Single substitutions in a minibinder directed at a cyanobacterial rubrerythrin-domain protein

The starting design was an 84-residue minibinder that rested two helices against its target, a rubrerythrin diiron-binding domain-containing protein from Cyanophyceae. All structures and binding outcomes described here were predicted from models of the complex, and none was measured.

Target sequence: MVLLAPASPISASSRLDDRTQQAMIDAINDEYQARAFYTAVIEKYGNVRPFSNIVQAEERHAQRWYTLFARYGLSVPEDTFAGNVEAPETLQAACEMAVAAEIANVQMYDSFLEFVKEPDLRATFTQLRNVSQNNHKPAFERCVSRLAGREPGYVSIIGKGGCSRWV

Starting binder sequence: QLNLGKKLTPKQLKNQIKLDQRVINALENEIKELKALLKKEKKKGSNSKKSKKKIASLKAQIKQAKKFKTQYKKKKAQAKKQLQ

Here is the predicted structure of the unmutated complex.
């Protein structure tokens, strides 16, 4: 995923403000959490779709953020989520949580686009937002529908989930 | 020799080395993609002002990515030396 954005805004007059730096930190941590969650699901339930496909996308998204952090001279946050996320008790619950997470992800990127000025960052947030809205969310919704008739008994989606993608 | 401004444990140094390598890998992938875009733009054979500006921009981005890659290789090497 290569963005043909304008030349880097490295000049002193274009230093990132605090909100934009925090948005970048929030975005890469979201990629870390998604990667950890999808990896935990794959470890528990096998190399199942859509998790197997989408975890590869999260790796590419993290790579994009690494290059942007280097461009802006920011220290890349350590991944504190790898190996620290538990998979839900059923695959159906995992797909339901992932739908909620993709919805929250779109909302997060839309909120960043209200204030981020830098063209390369705006292009990245827009692309990631569109991937979540138009690709990942529908894939997990199909997973939910496919499994709804297969999962006997009660499964609480709120047992691990909150309103945010990773609560 | 202690670095009083930094308190990196061996575990923290190992994590930094892994992260630096991930940044290096990402920059390598970006360079490959930029080179492919540059080759594609040159193959069009256009001499338009827009095409020349795009070629110059792609060349500048490749140069910058290579500079950052070199910086992160040095950063990784320094962390490895501290771990010894």
């Amino acid at each position: 995923m290569v963005l043909l954005a304008p030349a880097s805004p490295i000049s002193a007059s274009s230093r990132l403000d605090d909100r934009t730096q925090q948005a970048m930190i929030d975005a890469i941590n979201d990629e870390y959490q998604a990667r950890a969650f999808y990896t935990a699901v794959i470890e528990k339930y096998g190399n199942v779709r859509p998790f197997s496909n989408i975890v590869q996308a999260e790796e590419r998204h993290a790579q994009r953020w690494y290059t942007l952090f280097a461009r802006y001279g920011l220290s890349v946050p350590e991944d504190t989520f790898a190996g620290n996320v538990e998979a839900p008790e059923t695959l159906q619950a995992a797909c339901e949580m992932a739908v909620a997470a993709e919805i929250a992800n779109v909302q997060m990127y839309d909120s960043f686009l209200e204030f981020v000025k830098e063209p390369d960052l705006r292009a990245t947030f827009t692309q990631l937002r569109n991937v979540s809205q138009n690709n990942h969310k529908p894939a997990f919704e199909r997973c939910v529908s496919r499994l709804a008739g297969r999962e006997p008994g009660y499964v609480s989606i709120i047992g691990k989930g909150g309103c945010s993608r990773w609560v | 020799q202690l670095n009083l401004g930094k308190k990196l444990t061996p575990k923290q140094l190992k994590n930094q080395i892994k992260l630096d390598q991930r940044v290096i890998n990402a920059l390598e992938n970006e360079i490959k993609e930029l080179k492919a875009l540059l080759k594609k733009e040159k193959k069009k054979g256009s001499n338009s002002k827009k095409s020349k500006k795009k070629i110059a921009s792609l060349k500048a981005q490749i140069k910058q990515a290579k500079k950052f890659k070199t910086q992160y290789k040095k950063k990784k090497a320094q962390a490895k030396k501290q771990l010894q």

The binder's first helix supplied most of the interface. Its L19, R22, V23 and A26 gathered around Y66 on a target helix, with L19 also reaching V76 and A26 also meeting Q63. Binder N15 hydrogen-bonded to E78 in a target loop, and binder N29 to target Q63. Binder L27 and E30 lay against target T67, E30 formed a salt bridge with target R71, and binder E33 touched target V2. From the second helix, F68 covered target A70 and R71, Y72 met A70, and Q64 met I10. Each step made one substitution in the parent sequence, meaning the best design up to that point, and was compared with it.

In the first step, the models indicated that if the binder took on R22→I, its engagement with the target would be impaired. The arginine had rested on target Y66 while lying close to the like charge of target R35. Isoleucine removed that charge, yet the variant could not be placed with confidence, suggesting that a short, branched side chain was a poor replacement for a long, flexible one.

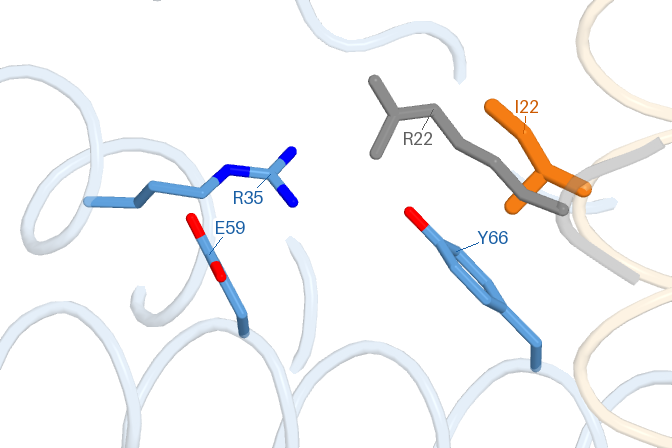
Binder R22→I near target R35, E59 and Y66, with the old side chain in gray, the new one in orange and target residues in blue. In every panel, a dashed line is a polar contact in that particular model; the text follows the consensus of the predictions, so the two can differ.

Against the target, the R22→Y variant was predicted to perform worse than the parent sequence. A tyrosine could in principle have stacked on target Y66, but no reliable binding mode emerged. Both neutral replacements had now fared poorly, so the positive charge may have been useful despite the nearby target R35.

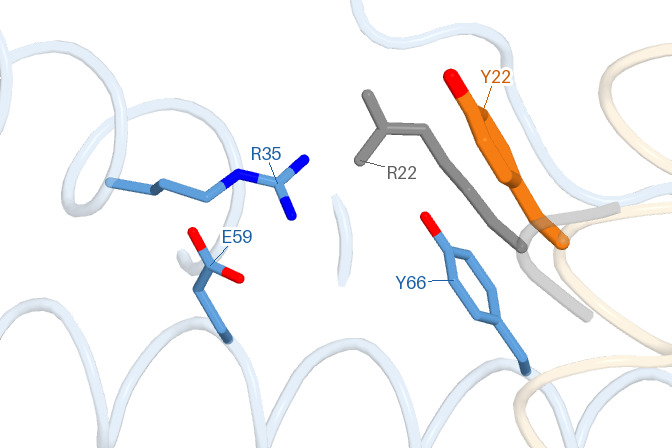
Binder R22→Y with target R35, E59 and Y66.

Predicted binding worsened with L19→M. The leucine had spanned target Y66 and V76, linking the helical part of the site to the adjoining loop. Methionine is also hydrophobic, but its placement on the target was uncertain, and its more mobile, unbranched chain may have filled this space less well.

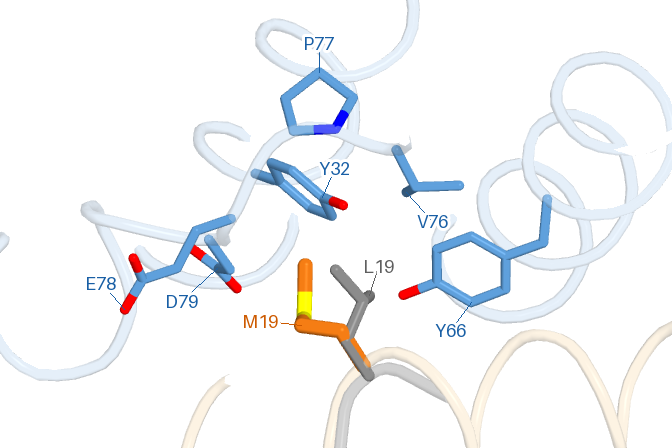
Binder L19→M, overlaid on the parent's pose, with target Y32, Y66, V76 and E78 among the residues drawn.

As a result of L27→Q, much of the predicted affinity was lost. The leucine had lain against target T67, whose methyl group offers a small nonpolar surface. The variant had no dependable pose, possibly because a polar amide is costly to bury there.

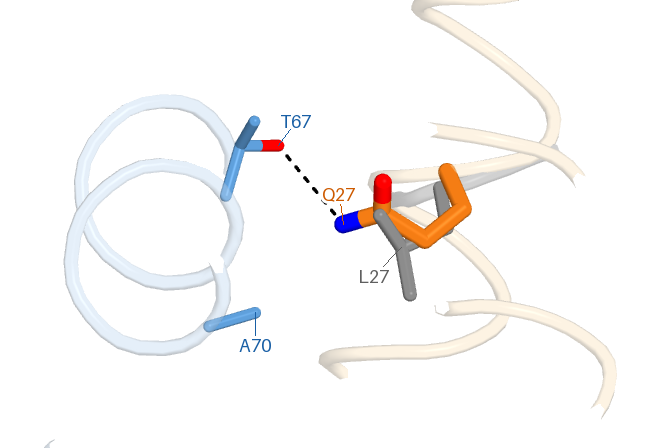
Binder L27→Q beside target T67 and A70.

With N15→H, engagement with the target was expected to be severely impaired. The asparagine had both touched and hydrogen-bonded to target E78, and the histidine variant gave no convincing complex. Histidine can also donate a hydrogen bond, so the difficulty may have been the bulk and geometry of its ring.

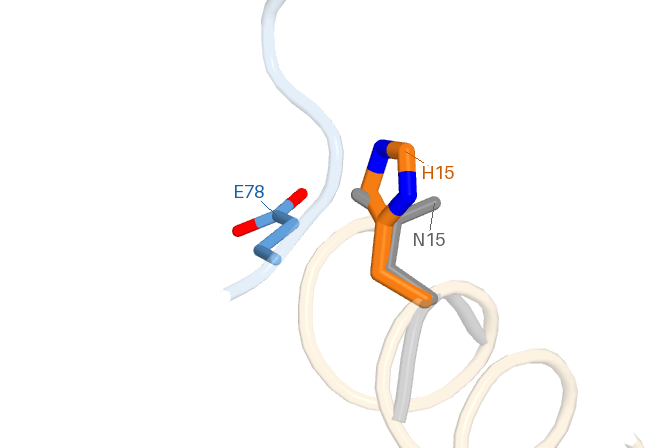
Binder N15→H, overlaid on the parent's pose, next to target E78.

The A26→T variant performed far worse than the parent sequence in the models. The alanine's methyl group had sat between target Q63 and Y66, in the middle of the interface. With threonine the binding mode was unresolved, as might follow if a branched side chain crowded two closely apposed helices.

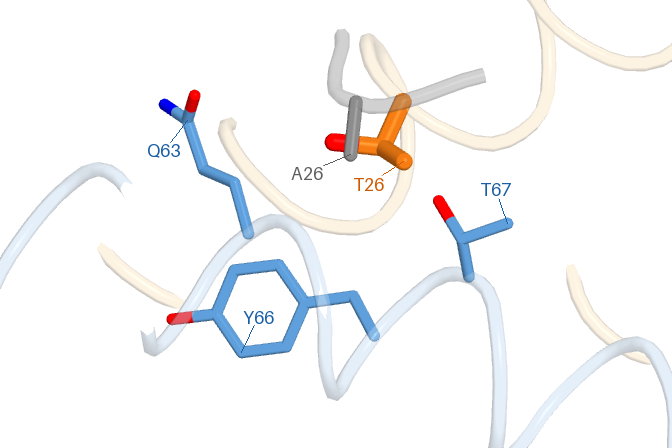
Binder A26→T among target Q63, Y66 and T67.

Modelled binding worsened sharply with A26→G, and again no trustworthy pose was found. Crowding could not account for this, since glycine has no side chain. Removing the methyl group presumably gave up the contact with target Q63 and Y66, and may also have loosened the binder's helix.

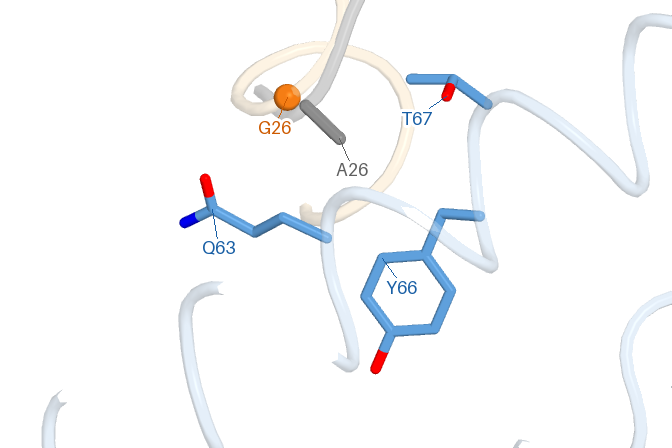
Binder A26→G, overlaid on the parent's pose, with target Q63, Y66 and T67.

Following Y72→F, predicted affinity declined. The tyrosine, on the second helix, had rested on target A70, and the variant's position on the target was left in doubt. Only a hydroxyl group was removed, and no hydrogen bond to the target had been seen for it, so the contacts did not explain the result.

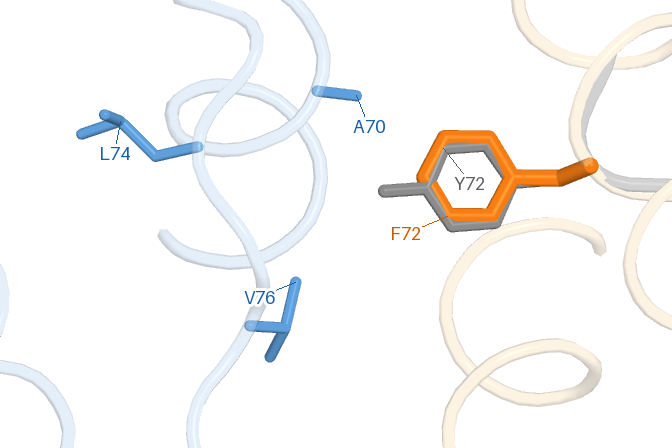
Binder Y72→F, overlaid on the parent's pose, near target A70, L74 and V76.

If the binder carried R22→K, the models indicated, its engagement would be greatly enhanced. Lysine lay on target Y66 and near target R35 just as arginine had, so the contacts alone did not account for the gain. Unlike isoleucine and tyrosine, it kept a flexible, positively charged chain, and its smaller tip may have been easier to accommodate than arginine's. This variant became the parent sequence.

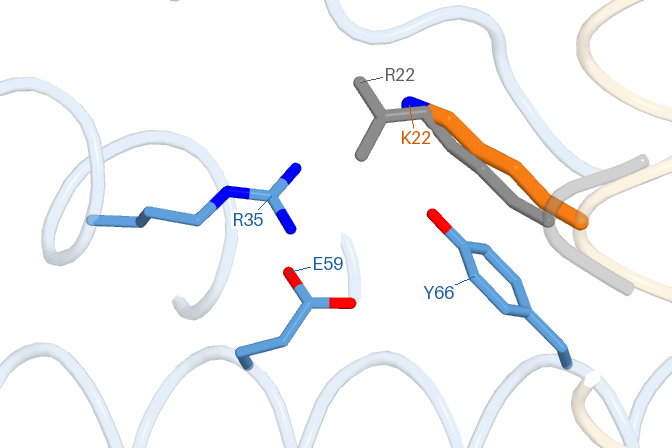
Binder R22→K with target R35, E59 and Y66.

Against the target, the A26→P variant was computed to perform far worse than the new parent sequence. The alanine's fit against target Q63 and Y66 gave way to an ill-defined complex. Proline lacks the backbone hydrogen that a helix needs, and probably distorted the binder at the center of its contact surface.

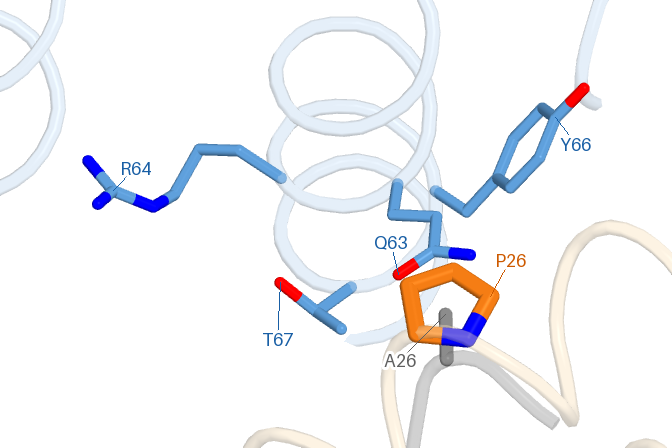
Binder A26→P, overlaid on the parent's pose, with target Q63, R64, Y66 and T67.

Predicted binding fell steeply with A26→N. An amide might have paired with target Q63, but the variant could not be positioned reliably. Like threonine, asparagine was probably too large and too polar for the space that alanine occupied beside target Y66.

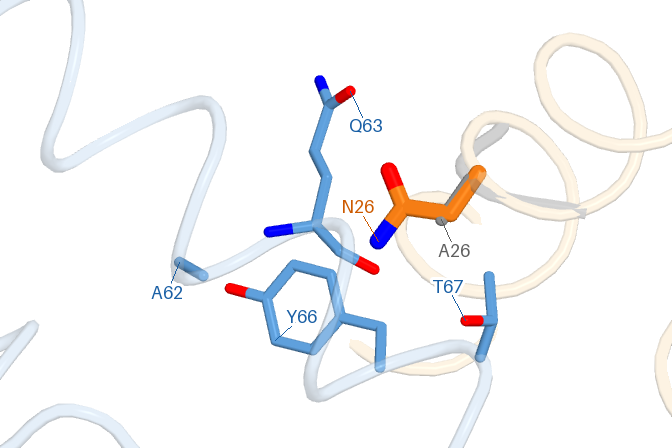
Binder A26→N, overlaid on the parent's pose, with target A62, Q63, Y66 and T67.

As a result of N29→F, some predicted affinity was lost. The asparagine had hydrogen-bonded to target Q63, whereas the phenyl ring, which has no polar group, only grazed it. The binder shifted and its E30 gained a salt bridge with target R64, which apparently did not make up for the lost bond and altered pose.

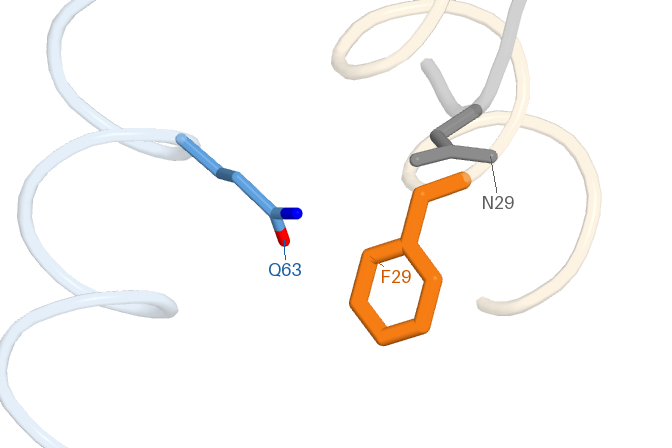
Binder N29→F beside target Q63.

With L58→W, engagement was expected to be largely preserved. The leucine, on the second helix, had only brushed target L4, and the tryptophan made no persistent contact with the target. The position appeared too peripheral for a larger hydrophobic group to help, and the substitution was not retained.

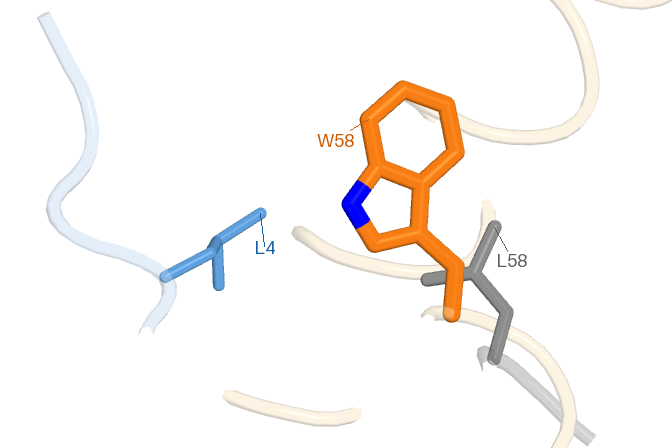
Binder L58→W near target L4.

The L37→R variant was predicted to perform far worse than the parent sequence. This leucine, on the first helix, had also made only glancing contact with target L4, and the arginine found no lasting partner on the target. However, the binder moved, and its distant N15 lost both its packing and its hydrogen bond with target E78. L37 may have helped hold the binder's helices together, a role poorly suited to a charged residue.

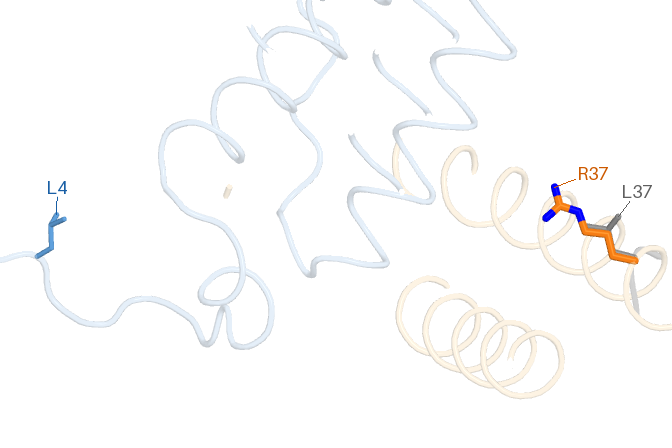
Binder L37→R near target L4.

Modelled binding held about level with Q78→K. Neither the glutamine nor the lysine at this second-helix position stayed in contact with the target, which was consistent with the added charge having little effect. The parent sequence was left unchanged.

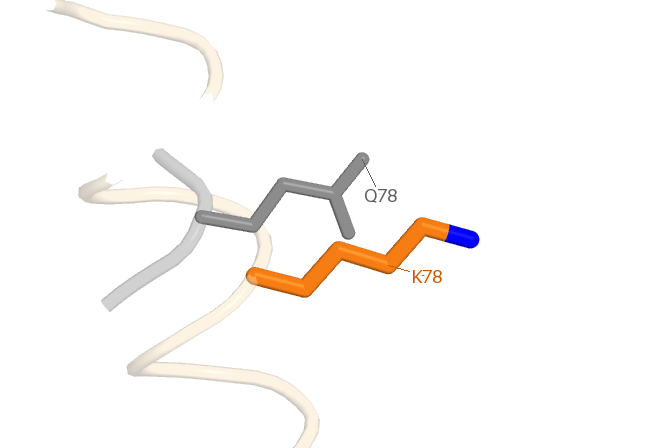
Binder Q78→K, with no target residue close enough to be drawn.

Through F68→L, predicted affinity was gained. Leucine covered target A70 and R71, the same residues as phenylalanine had. An aromatic ring was therefore not required, and the smaller aliphatic group may have fitted more closely against the alanine and the nonpolar stem of the arginine. The substitution joined R22→K in the parent sequence.

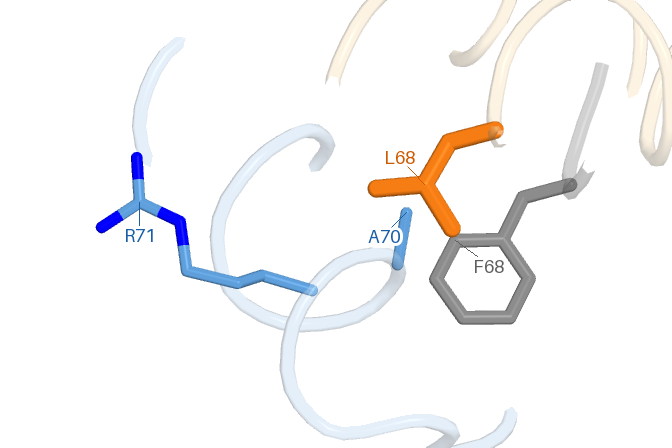
Binder F68→L against target A70 and R71.

If the binder took on A26→Q, its engagement was predicted to be strongly impaired. The glutamine kept the contact with target Q63 but lay on T67 in place of Y66. Binder V23 gained contact with target Y66 and binder E30 a hydrogen bond to T67, while binder N29 lost its bond to Q63. The longer side chain seemed to force a less favorable arrangement despite the new contacts, and it was not kept.

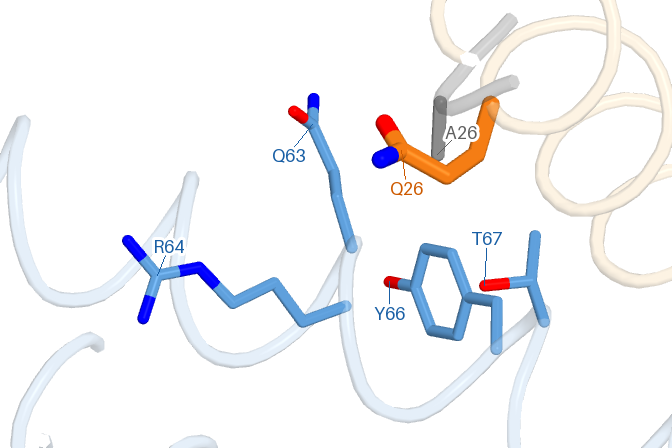
Binder A26→Q among target Q63, R64, Y66 and T67.

The best design overall carried R22→K and F68→L. It was predicted to bind far better than the starting design, and its interface was modelled with confidence.

Final binder sequence: QLNLGKKLTPKQLKNQIKLDQKVINALENEIKELKALLKKEKKKGSNSKKSKKKIASLKAQIKQAKKLKTQYKKKKAQAKKQLQ

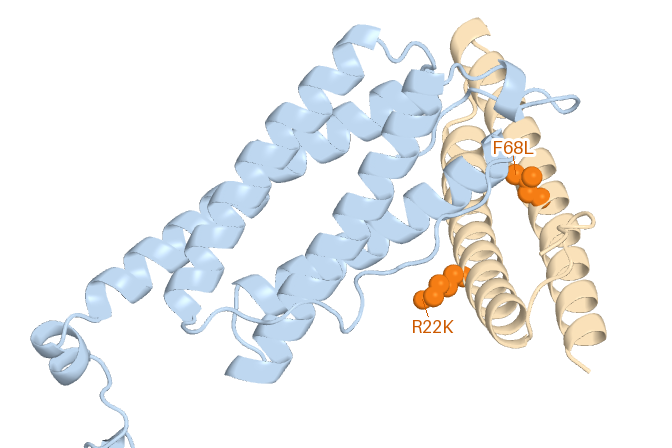
The final complex, with the target in pale blue, the binder in pale orange and the side chains that differ from the start as orange spheres.

Overall, the predictions favored a binder that fitted closely along the target helix from Q63 to R71 and reached the loop at V76 and E78. Alanine at binder position 26, against target Q63 and Y66, was preferred by a wide margin to every smaller, larger or helix-breaking replacement tried. Lysine was the best residue tested at position 22, over target Y66. Leucine was favored at positions 19, 27 and 68, against target V76, T67 and the A70 and R71 patch respectively, and tyrosine at 72 beside A70. Asparagines at 15 and 29 supplied hydrogen bonds to target E78 and Q63, and binder E30, though never varied, kept its salt bridge with R71. The models argued against rings in place of those asparagines, isoleucine or tyrosine at 22, a polar amide at 27 and a positive charge at 37, while the peripheral changes at 58 and 78 offered no predicted benefit.